Side-chain changes in a minibinder against a Eubacteriales nucleotidyltransferase

The target was a nucleotidyltransferase from Eubacteriales, possibly a single domain of the full protein. Its site was a mostly helical surface mixing charged and hydrophobic side chains. All complexes were modeled, and every binding outcome is a prediction rather than a measurement.

Target sequence: MKKFEHYCSNLNVLSRAGQEDLTNEFIIGGIIDKFHIQFELGWKVLKELLKYEGRQEGNTGSPREILKAAYSIYGFLDEEIWLSMLKSRNSMTNIYDGIEAQKLVHVILDSYIPEFIRLRDNLQKRYPSLVETL

Starting binder: MSEKQERDFKLLEELLERVKAAKTLEEAERLLEEFLRENPDIDYDSPIAFALIASAKQNIRRKFLENQ

This is the structural model for those sequences.
Amino acid sequence: MKKFEHYCSNLNVLSRAGQEDLTNEFIIGGIIDKFHIQFELGWKVLKELLKYEGRQEGNTGSPREILKAAYSIYGFLDEEIWLSMLKSRNSMTNIYDGIEAQKLVHVILDSYIPEFIRLRDNLQKRYPSLVETL
Amino acid sequence: MSEKQERDFKLLEELLERVKAAKTLEEAERLLEEFLRENPDIDYDSPIAFALIASAKQNIRRKFLENQ
């Protein structure tokens, strides 16, 4: 499936964010943009998996509904971290403040990237033949 | 950002560091519970505060409650 391939590809770049010059405003903005893309790909991958599992939420759900349904099925998901990601994505206008952007990057590096990696690793383990078609 | 928001962020960062340093589940849970009781005026629904509390809980779960 192209969505999971894109999820892994974007994550490969985002996961190296801590190696960049975090005093550079373009780097900070790029990390936040990559996080936004990664989050969108993540909940859309979960949406496709819910459809594969025959769940109604996979057909019409919002990101919040998709995450809620996914958490009930996938025990490896950290519900509060994913909800935190949604809150952070919804609050993007305040993040263009340089101090607030730095705070969000700290959270992305420390908490969000590890959770994105956990999703990748657990999906590869749980769906070894289907990840290639999702 | 107000002086209160800066103070709250610093307190939340310190909580997360203390939770990361905790050596038992009981110590980590106590640190979190005491922090929440002692700081009822923090806006825990704000994105950054919510994230730092979620991070503290994730640390406890991964370190003490799940096989890593």
């Amino acid at each position: 499936m192209k969505k999971f391939e894109h999820y892994c590809s974007n994550l490969n770049v985002l996961s190296r964010a801590g190696q960049e010059d975090l005093t550079n405003e373009f780097i900070i903005g790029g990390i936040i943009d990559k996080f936004h893309i990664q989050f969108e790909l993540g909940w859309k991958v979960l949406k496709e998996l819910l459809k594969y599992e025959g769940r109604q939420e996979g057909n019409t759900g919002s990101p919040r509904e998709i995450l809620k349904a996914a958490y009930s099925i996938y025990g490896f998901l950290d519900e509060e971290i994913w909800l935190s990601m949604l809150k952070s994505r919804n609050s993007m206008t305040n993040i263009y403040d340089g101090i607030e952007a730095q705070k969000l990057v700290h959270v992305i590096l420390d908490s969000y990237i590890p959770e994105f990696i956990r999703l990748r690793d657990n999906l590869q383990k749980r769906y070894p033949s289907l990840v290639e078609t999702l | 950002m107000s002086e209160k928001q800066e103070r709250d962020f610093k307190l939340l960062e310190e909580l997360l560091e203390r939770v990361k340093a905790a050596k038992t589940l009981e110590e980590a849970e106590r640190l979190l519970e005491e922090f929440l009781r002692e700081n009822p005026d923090i806006d825990y629904d704000s994105p950054i505060a919510f994230a730092l509390i979620a991070s503290a809980k994730q640390n406890i779960r991964r370190k003490f409650l799940e096989n890593q």

The 68-residue binder had three helices and met the target mainly through the third. Each step altered the parent sequence, meaning the best design so far, and its changes were carried forward only if the variant outperformed that parent.

In step 1, K10Y/E13Y/L36K greatly lowered predicted affinity. E13 had only grazed target H106, whereas Y13 hydrogen-bonded to target D110. Positions 10 and 36 had no stable target contact before or after, so the contacts did not explain the loss.

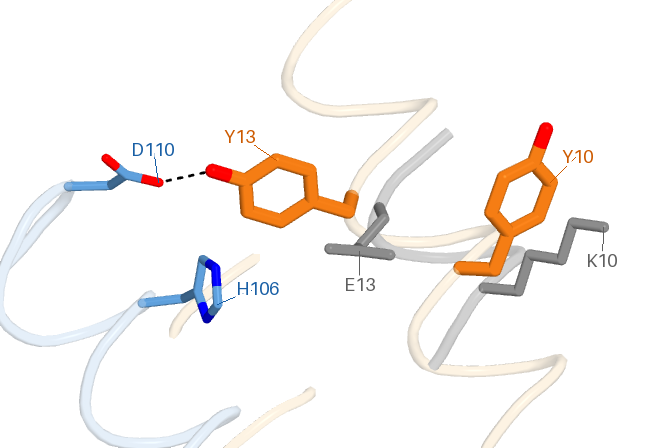
E13Y and K10Y with target H106 and D110, showing old side chains in gray, new ones in orange and target residues in blue. Each close-up shows one of several predicted models, with close polar atoms joined by dashes; the text goes by what most predictions agree on, which may be fewer bonds.

Step 2 introduced L16H/P47I/I48D, which underperformed badly in silico and gave no reliable bound structure. L16 had skimmed target D110, while P47 and I48 in the third helix had rested on target K87 and K103. A carboxylate at 48 may have suited that nonpolar contact poorly.

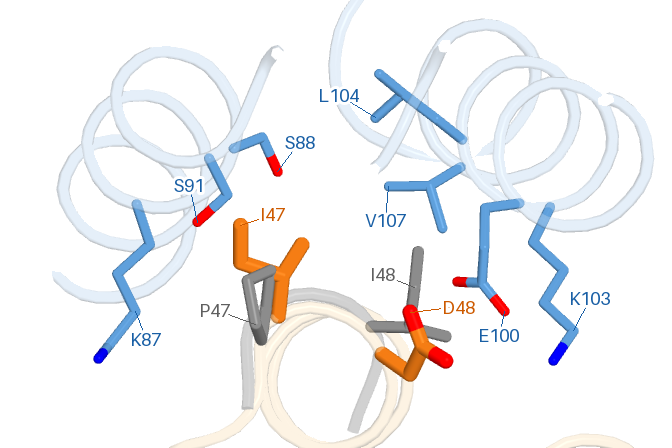
P47I and I48D, overlaid on the parent pose, with target K87, E100, K103 and L104.

With E13D/I48K/E66R in step 3, predicted affinity was far lower and the binder's placement uncertain. Lysine at 48 would put a positive charge beside target K103, and arginine at 66 would replace a salt bridge to target R118 with a like charge. Neither effect was isolated.

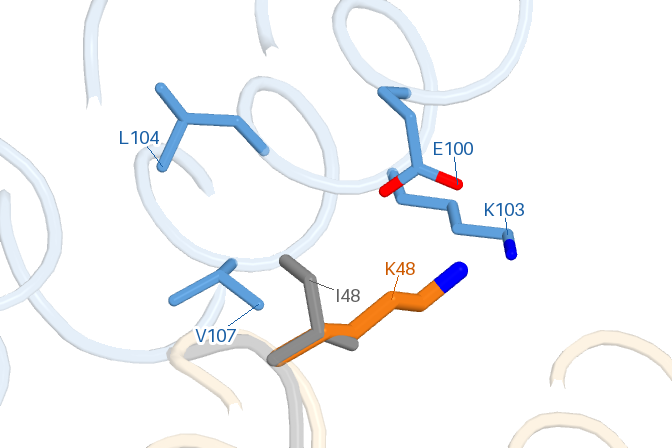
I48K, overlaid on the parent pose, with target E100, K103, L104 and V107.

The step 4 variant, I48H/K57Y/Q58W, strongly underperformed in silico and could not be docked with confidence. It gave up the isoleucine against target K103, the K57 salt bridge to target E80, and a glutamine that touched target I81 and hydrogen-bonded to target E115. The bulky rings may have crowded this helix face.

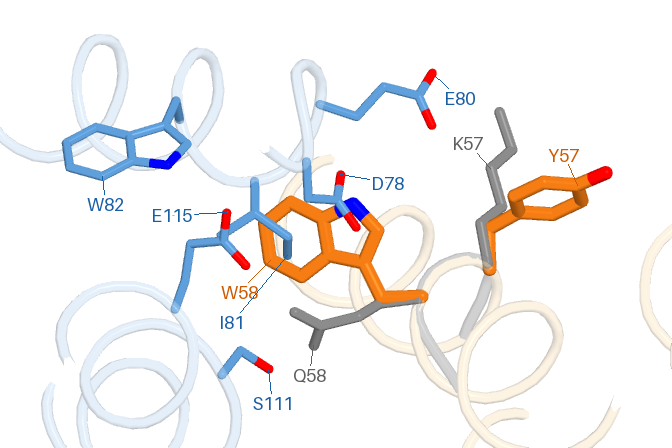
Q58W and K57Y, overlaid on the parent pose, with target D78, E80, I81 and E115.

Predicted affinity for D45N/S55Q/Q58L, in step 5, was lower. N45 kept the backbone hydrogen bond to target K87 but lost the salt bridge, and Q55 still hydrogen-bonded to target S111. L58 lay against target D78, without the glutamine's bond to target E115. Binder K20 also lost its salt bridge to target D110, so weaker polar pairing was a plausible cause.

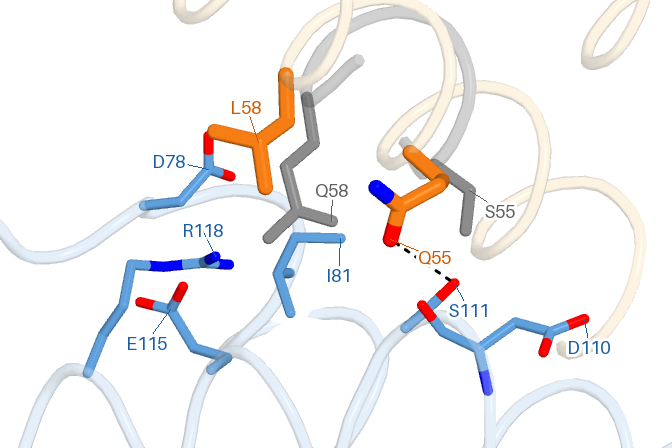
Q58L and S55Q with target D78, I81, S111 and E115.

In step 6, K57I/E66S underperformed by a wide margin in silico. The salt bridges to target E80 and R118 disappeared, and the binder adopted another pose, with I57 against target A70, Y71 and Y74. The lost charges may have helped to set its orientation.

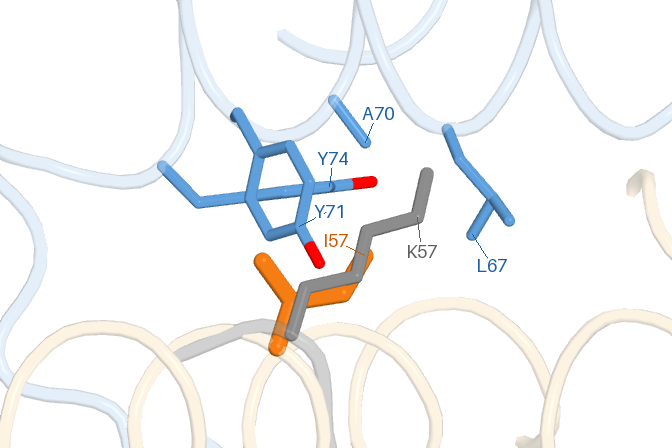
K57I, with the old binder overlaid on the new pose, beside target A70, Y71 and Y74.

E13Y/L16F/E66D left predicted affinity essentially unchanged in step 7 and was not retained. In the first helix, Y13 lay against target H106 and hydrogen-bonded to target D110, which F16 also touched. The shorter D66 no longer reached target R118. These gains and losses may have canceled, or mattered little.

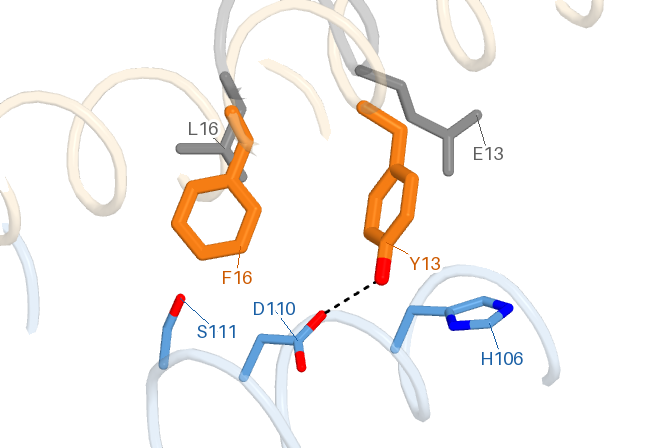
E13Y and L16F with target H106, D110 and S111.

Step 8 tested P47V/K57D/R62E, for which predicted affinity fell sharply and no dependable pose emerged. P47 had touched target K87, while K57 and R62 had paired with target E80 and E115. Reversing both charges probably set acid against acid.

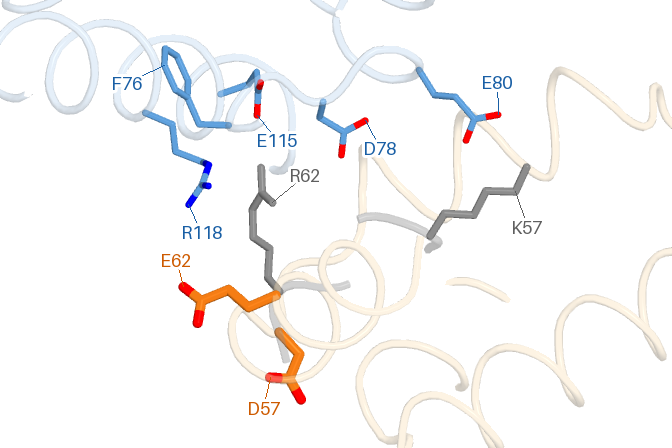
R62E and K57D, overlaid on the parent pose, with target D78, E80, E115 and R118.

In step 9, Q58N/E66R greatly outperformed the parent sequence in silico and replaced it. The shorter N58 stayed against target I81 but hydrogen-bonded to target D78 instead of E115. R66 had no lasting contact, suggesting that the former salt bridge to target R118 was dispensable. Elsewhere, binder E13 paired with target K103 and binder I48 reached target L104, while binder R62 stopped packing against target R118. A subtly improved fit may explain the gain, which could not be assigned to either change alone.

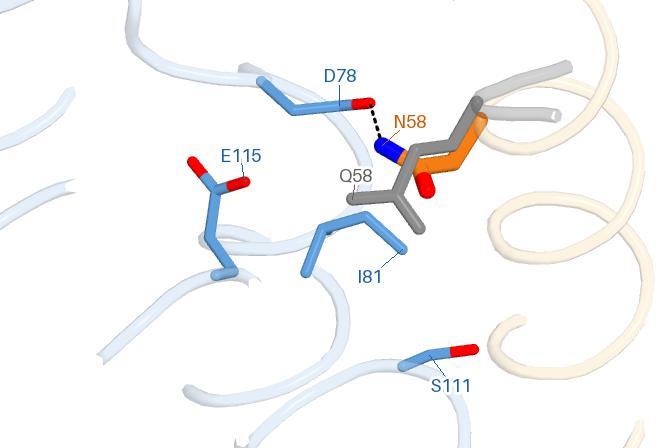
Q58N with target D78, I81, S111 and E115.

I48L/N58Q/R66E gave higher predicted affinity in step 10 and became the parent sequence. L48 kept the contacts with target K103 and L104 and added target E100. Q58 sat against target I81 and hydrogen-bonded to the side chain and backbone of target S111. E66 again paired with target R118, and binder R62 regained contact with target E115 and R118. Because positions 58 and 66 had reverted, this design differed from the start only by I48L. Leucine, which branches farther from the backbone than isoleucine, apparently fitted this patch better.

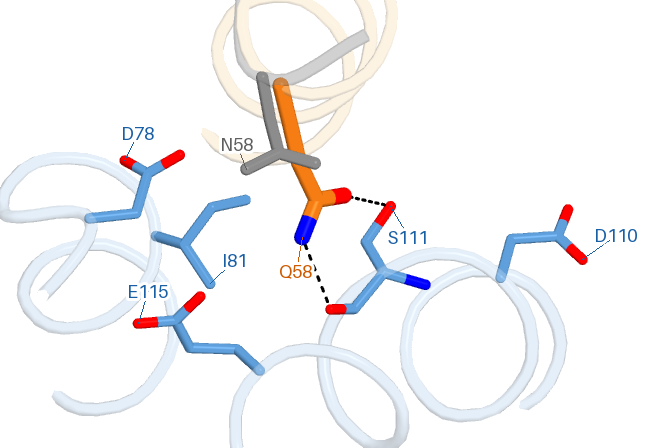
N58Q with target D78, I81, S111 and E115.

For F9K/E13D/D45Q in step 11, predicted affinity was much lower, with no trustworthy complex. F9 had lain against target K103 and E13 had paired with it, so a lysine and a shortened acid probably served it poorly. Neutral Q45 could not preserve the salt bridge to target K87.

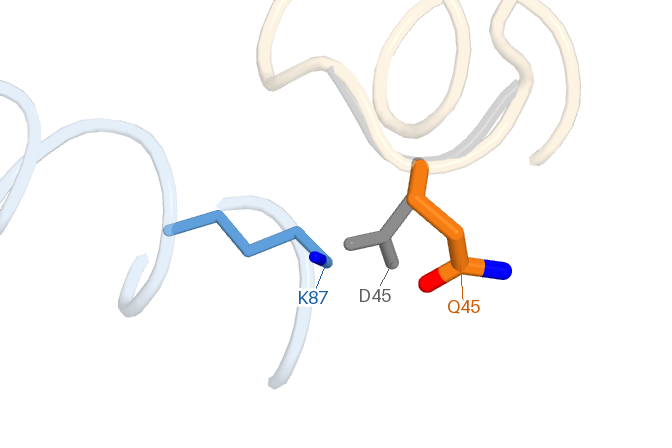
D45Q, overlaid on the parent pose, with target K87.

Step 12 brought F50R/K57E/R62Y, which underperformed severely in silico and left the binding mode unresolved. F50 had covered target L83, S84 and K87, where arginine would meet a like charge. E57 would likely repel target E80, and tyrosine could not replace the R62 salt bridges to target D78 and E115.

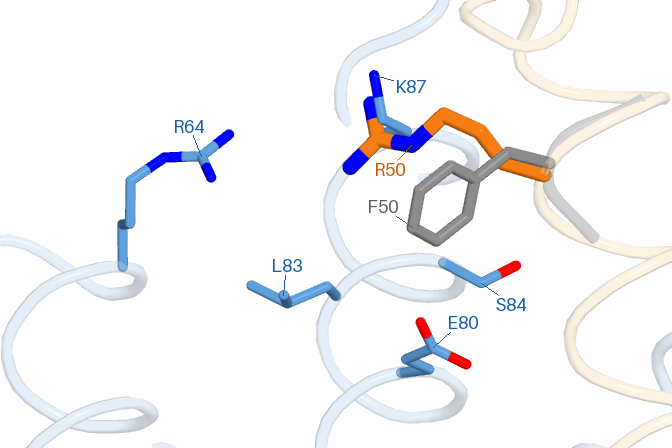
F50R, overlaid on the parent pose, with target L83, S84 and K87.

A large drop in predicted affinity followed E6R/P47A/R62V in step 13, again without a credible pose. E6 had only brushed target I99, and P47 had rested on target S91. Removing the charge of R62 from beside target D78 and E115 was a plausible but unisolated cause.

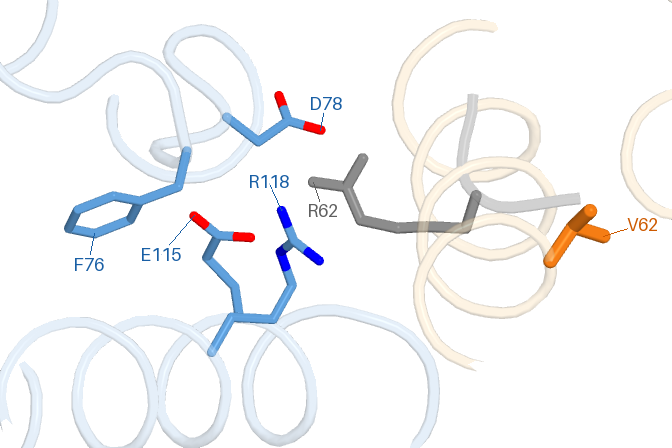
R62V, overlaid on the parent pose, with target D78, E115 and R118.

In step 14, L31I/F50E/Q58M had far lower predicted affinity. Position 31, in the second helix, remained out of steady contact. E50 formed a salt bridge with target K87 but lacked the ring's packing, and M58 touched target I81 and S111 without hydrogen bonding. The new ion pair apparently could not offset those losses.

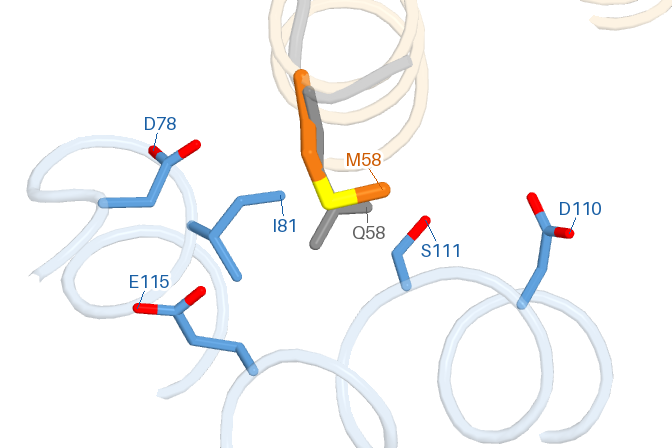
Q58M with target D78, I81 and S111.

M1F/L48A/A54V, in step 15, markedly underperformed in silico and yielded no well-defined complex. M1 had touched target I99 and E100. Alanine at 48 would remove most of the leucine's packing, while valine would add bulk where A54 sat against target E80 and is also less favorable in helices.

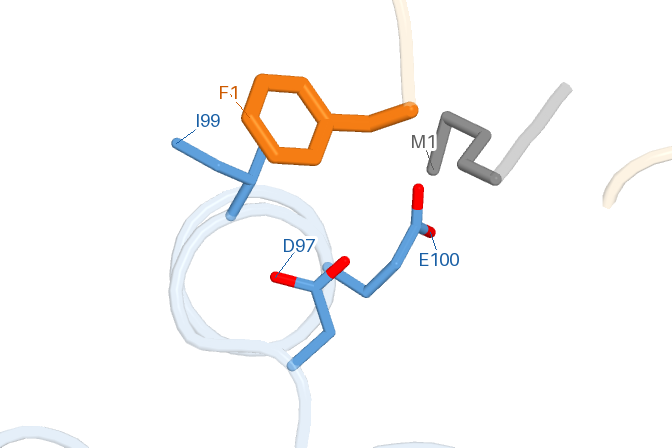
M1F with target D97, I99 and E100.

Predicted affinity was much lower for E13R/F50L/E66I in step 16. R13 paired with target D110 instead of K103, L50 touched target E80, L83 and S84 but no longer K87, and I66 lost target R118. Binder P47 and L48 gained contacts, while binder A51 left target V107 and binder Q58 left target I81, suggesting a less favorable seating of the third helix.

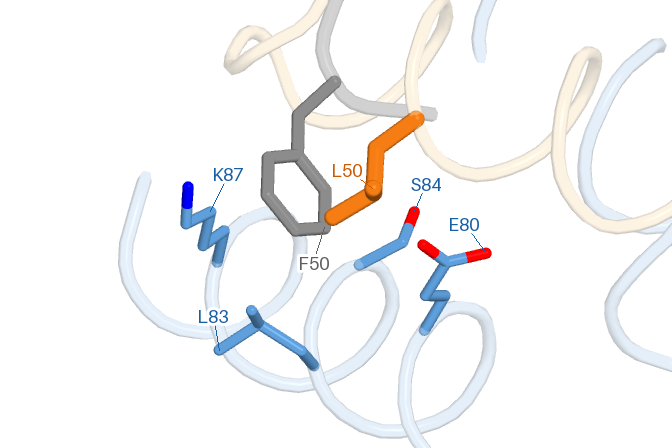
F50L with target E80, L83, S84 and K87.

In step 17, K20E/A54K greatly underperformed in silico, and its position on the target was uncertain. E20 would face target D110 with a like charge in place of a salt bridge. Lysine at 54 could in principle pair with target E80, but may not have fitted the space alanine occupied.

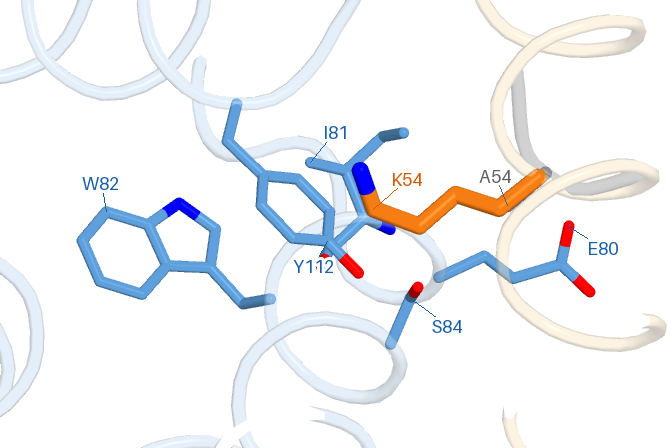
A54K, overlaid on the parent pose, with target E80, I81 and S84.

L48M/S55R sharply reduced predicted affinity in step 18 and produced no convincing pose. Flexible methionine may have matched target E100, K103 and L104 less well than leucine, or arginine may have been too large where S55 hydrogen-bonded to target S111.

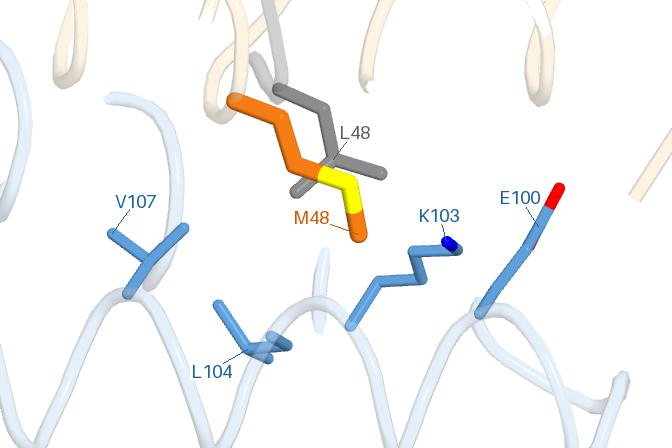
L48M with target E100, K103, L104 and V107.

In step 19, Q58V/E66Q underperformed in silico. V58 lay against target D78 and I81 without hydrogen bonding to target S111, and Q66 lost target R118, although binder R61 gained a salt bridge to target E80. Since position 66 had lost its contact without net harm in steps 7 and 9, the missing amide at 58 seemed the likelier cause.

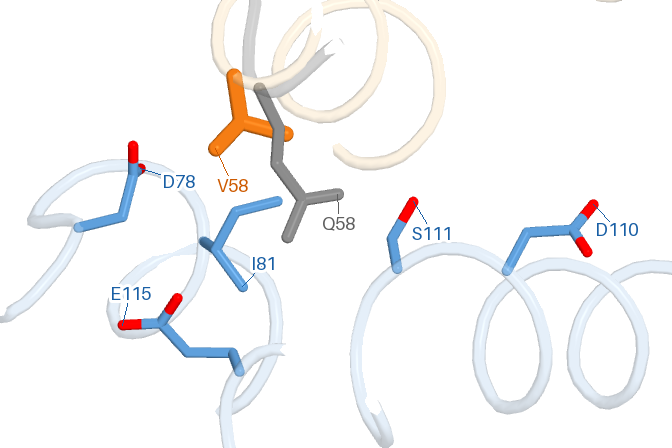
Q58V with target D78, I81 and S111.

The best design came from step 10. Its only net change was I48L, its modeled interface was confidently placed, and its predicted affinity was far higher than that of the starting binder.

Final binder: MSEKQERDFKLLEELLERVKAAKTLEEAERLLEEFLRENPDIDYDSPLAFALIASAKQNIRRKFLENQ

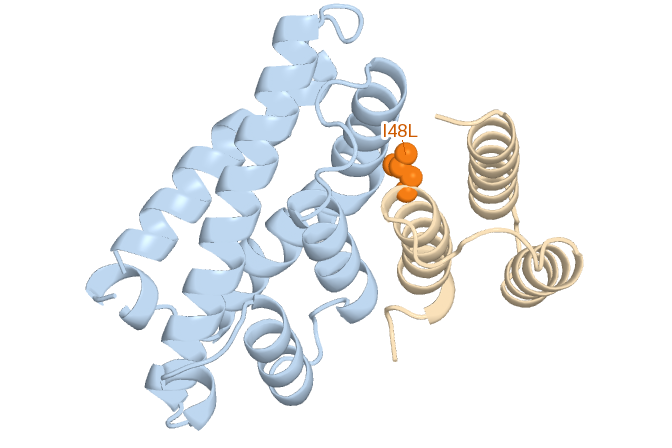
The whole final complex, with the target in pale blue, the binder in pale orange and the side chain that differs from the start as orange spheres.

Overall, the predictions favored a third helix with leucine at binder position 48 against target E100, K103 and L104, and phenylalanine at 50 over target L83, S84 and K87. Small residues at 51, 54 and 55 accompanied this close approach, and a hydrogen-bonding amide, glutamine or asparagine, suited position 58 beside target I81. Around this core, the preferred designs set binder K57, R61 and R62 against target D78, E80 and E115, binder K20 against target D110, and binder D45 and E13 against target K87 and K103. The charge at 66 appeared less important.

Most changes were tested together, so their individual roles remain inferred. With that limit, the predictions argued against charged or small residues at 48, replacing the ring at 50, enlarging 54 or 55, nonpolar residues at 58, and removing or reversing the charges at 20, 45, 57 and 62.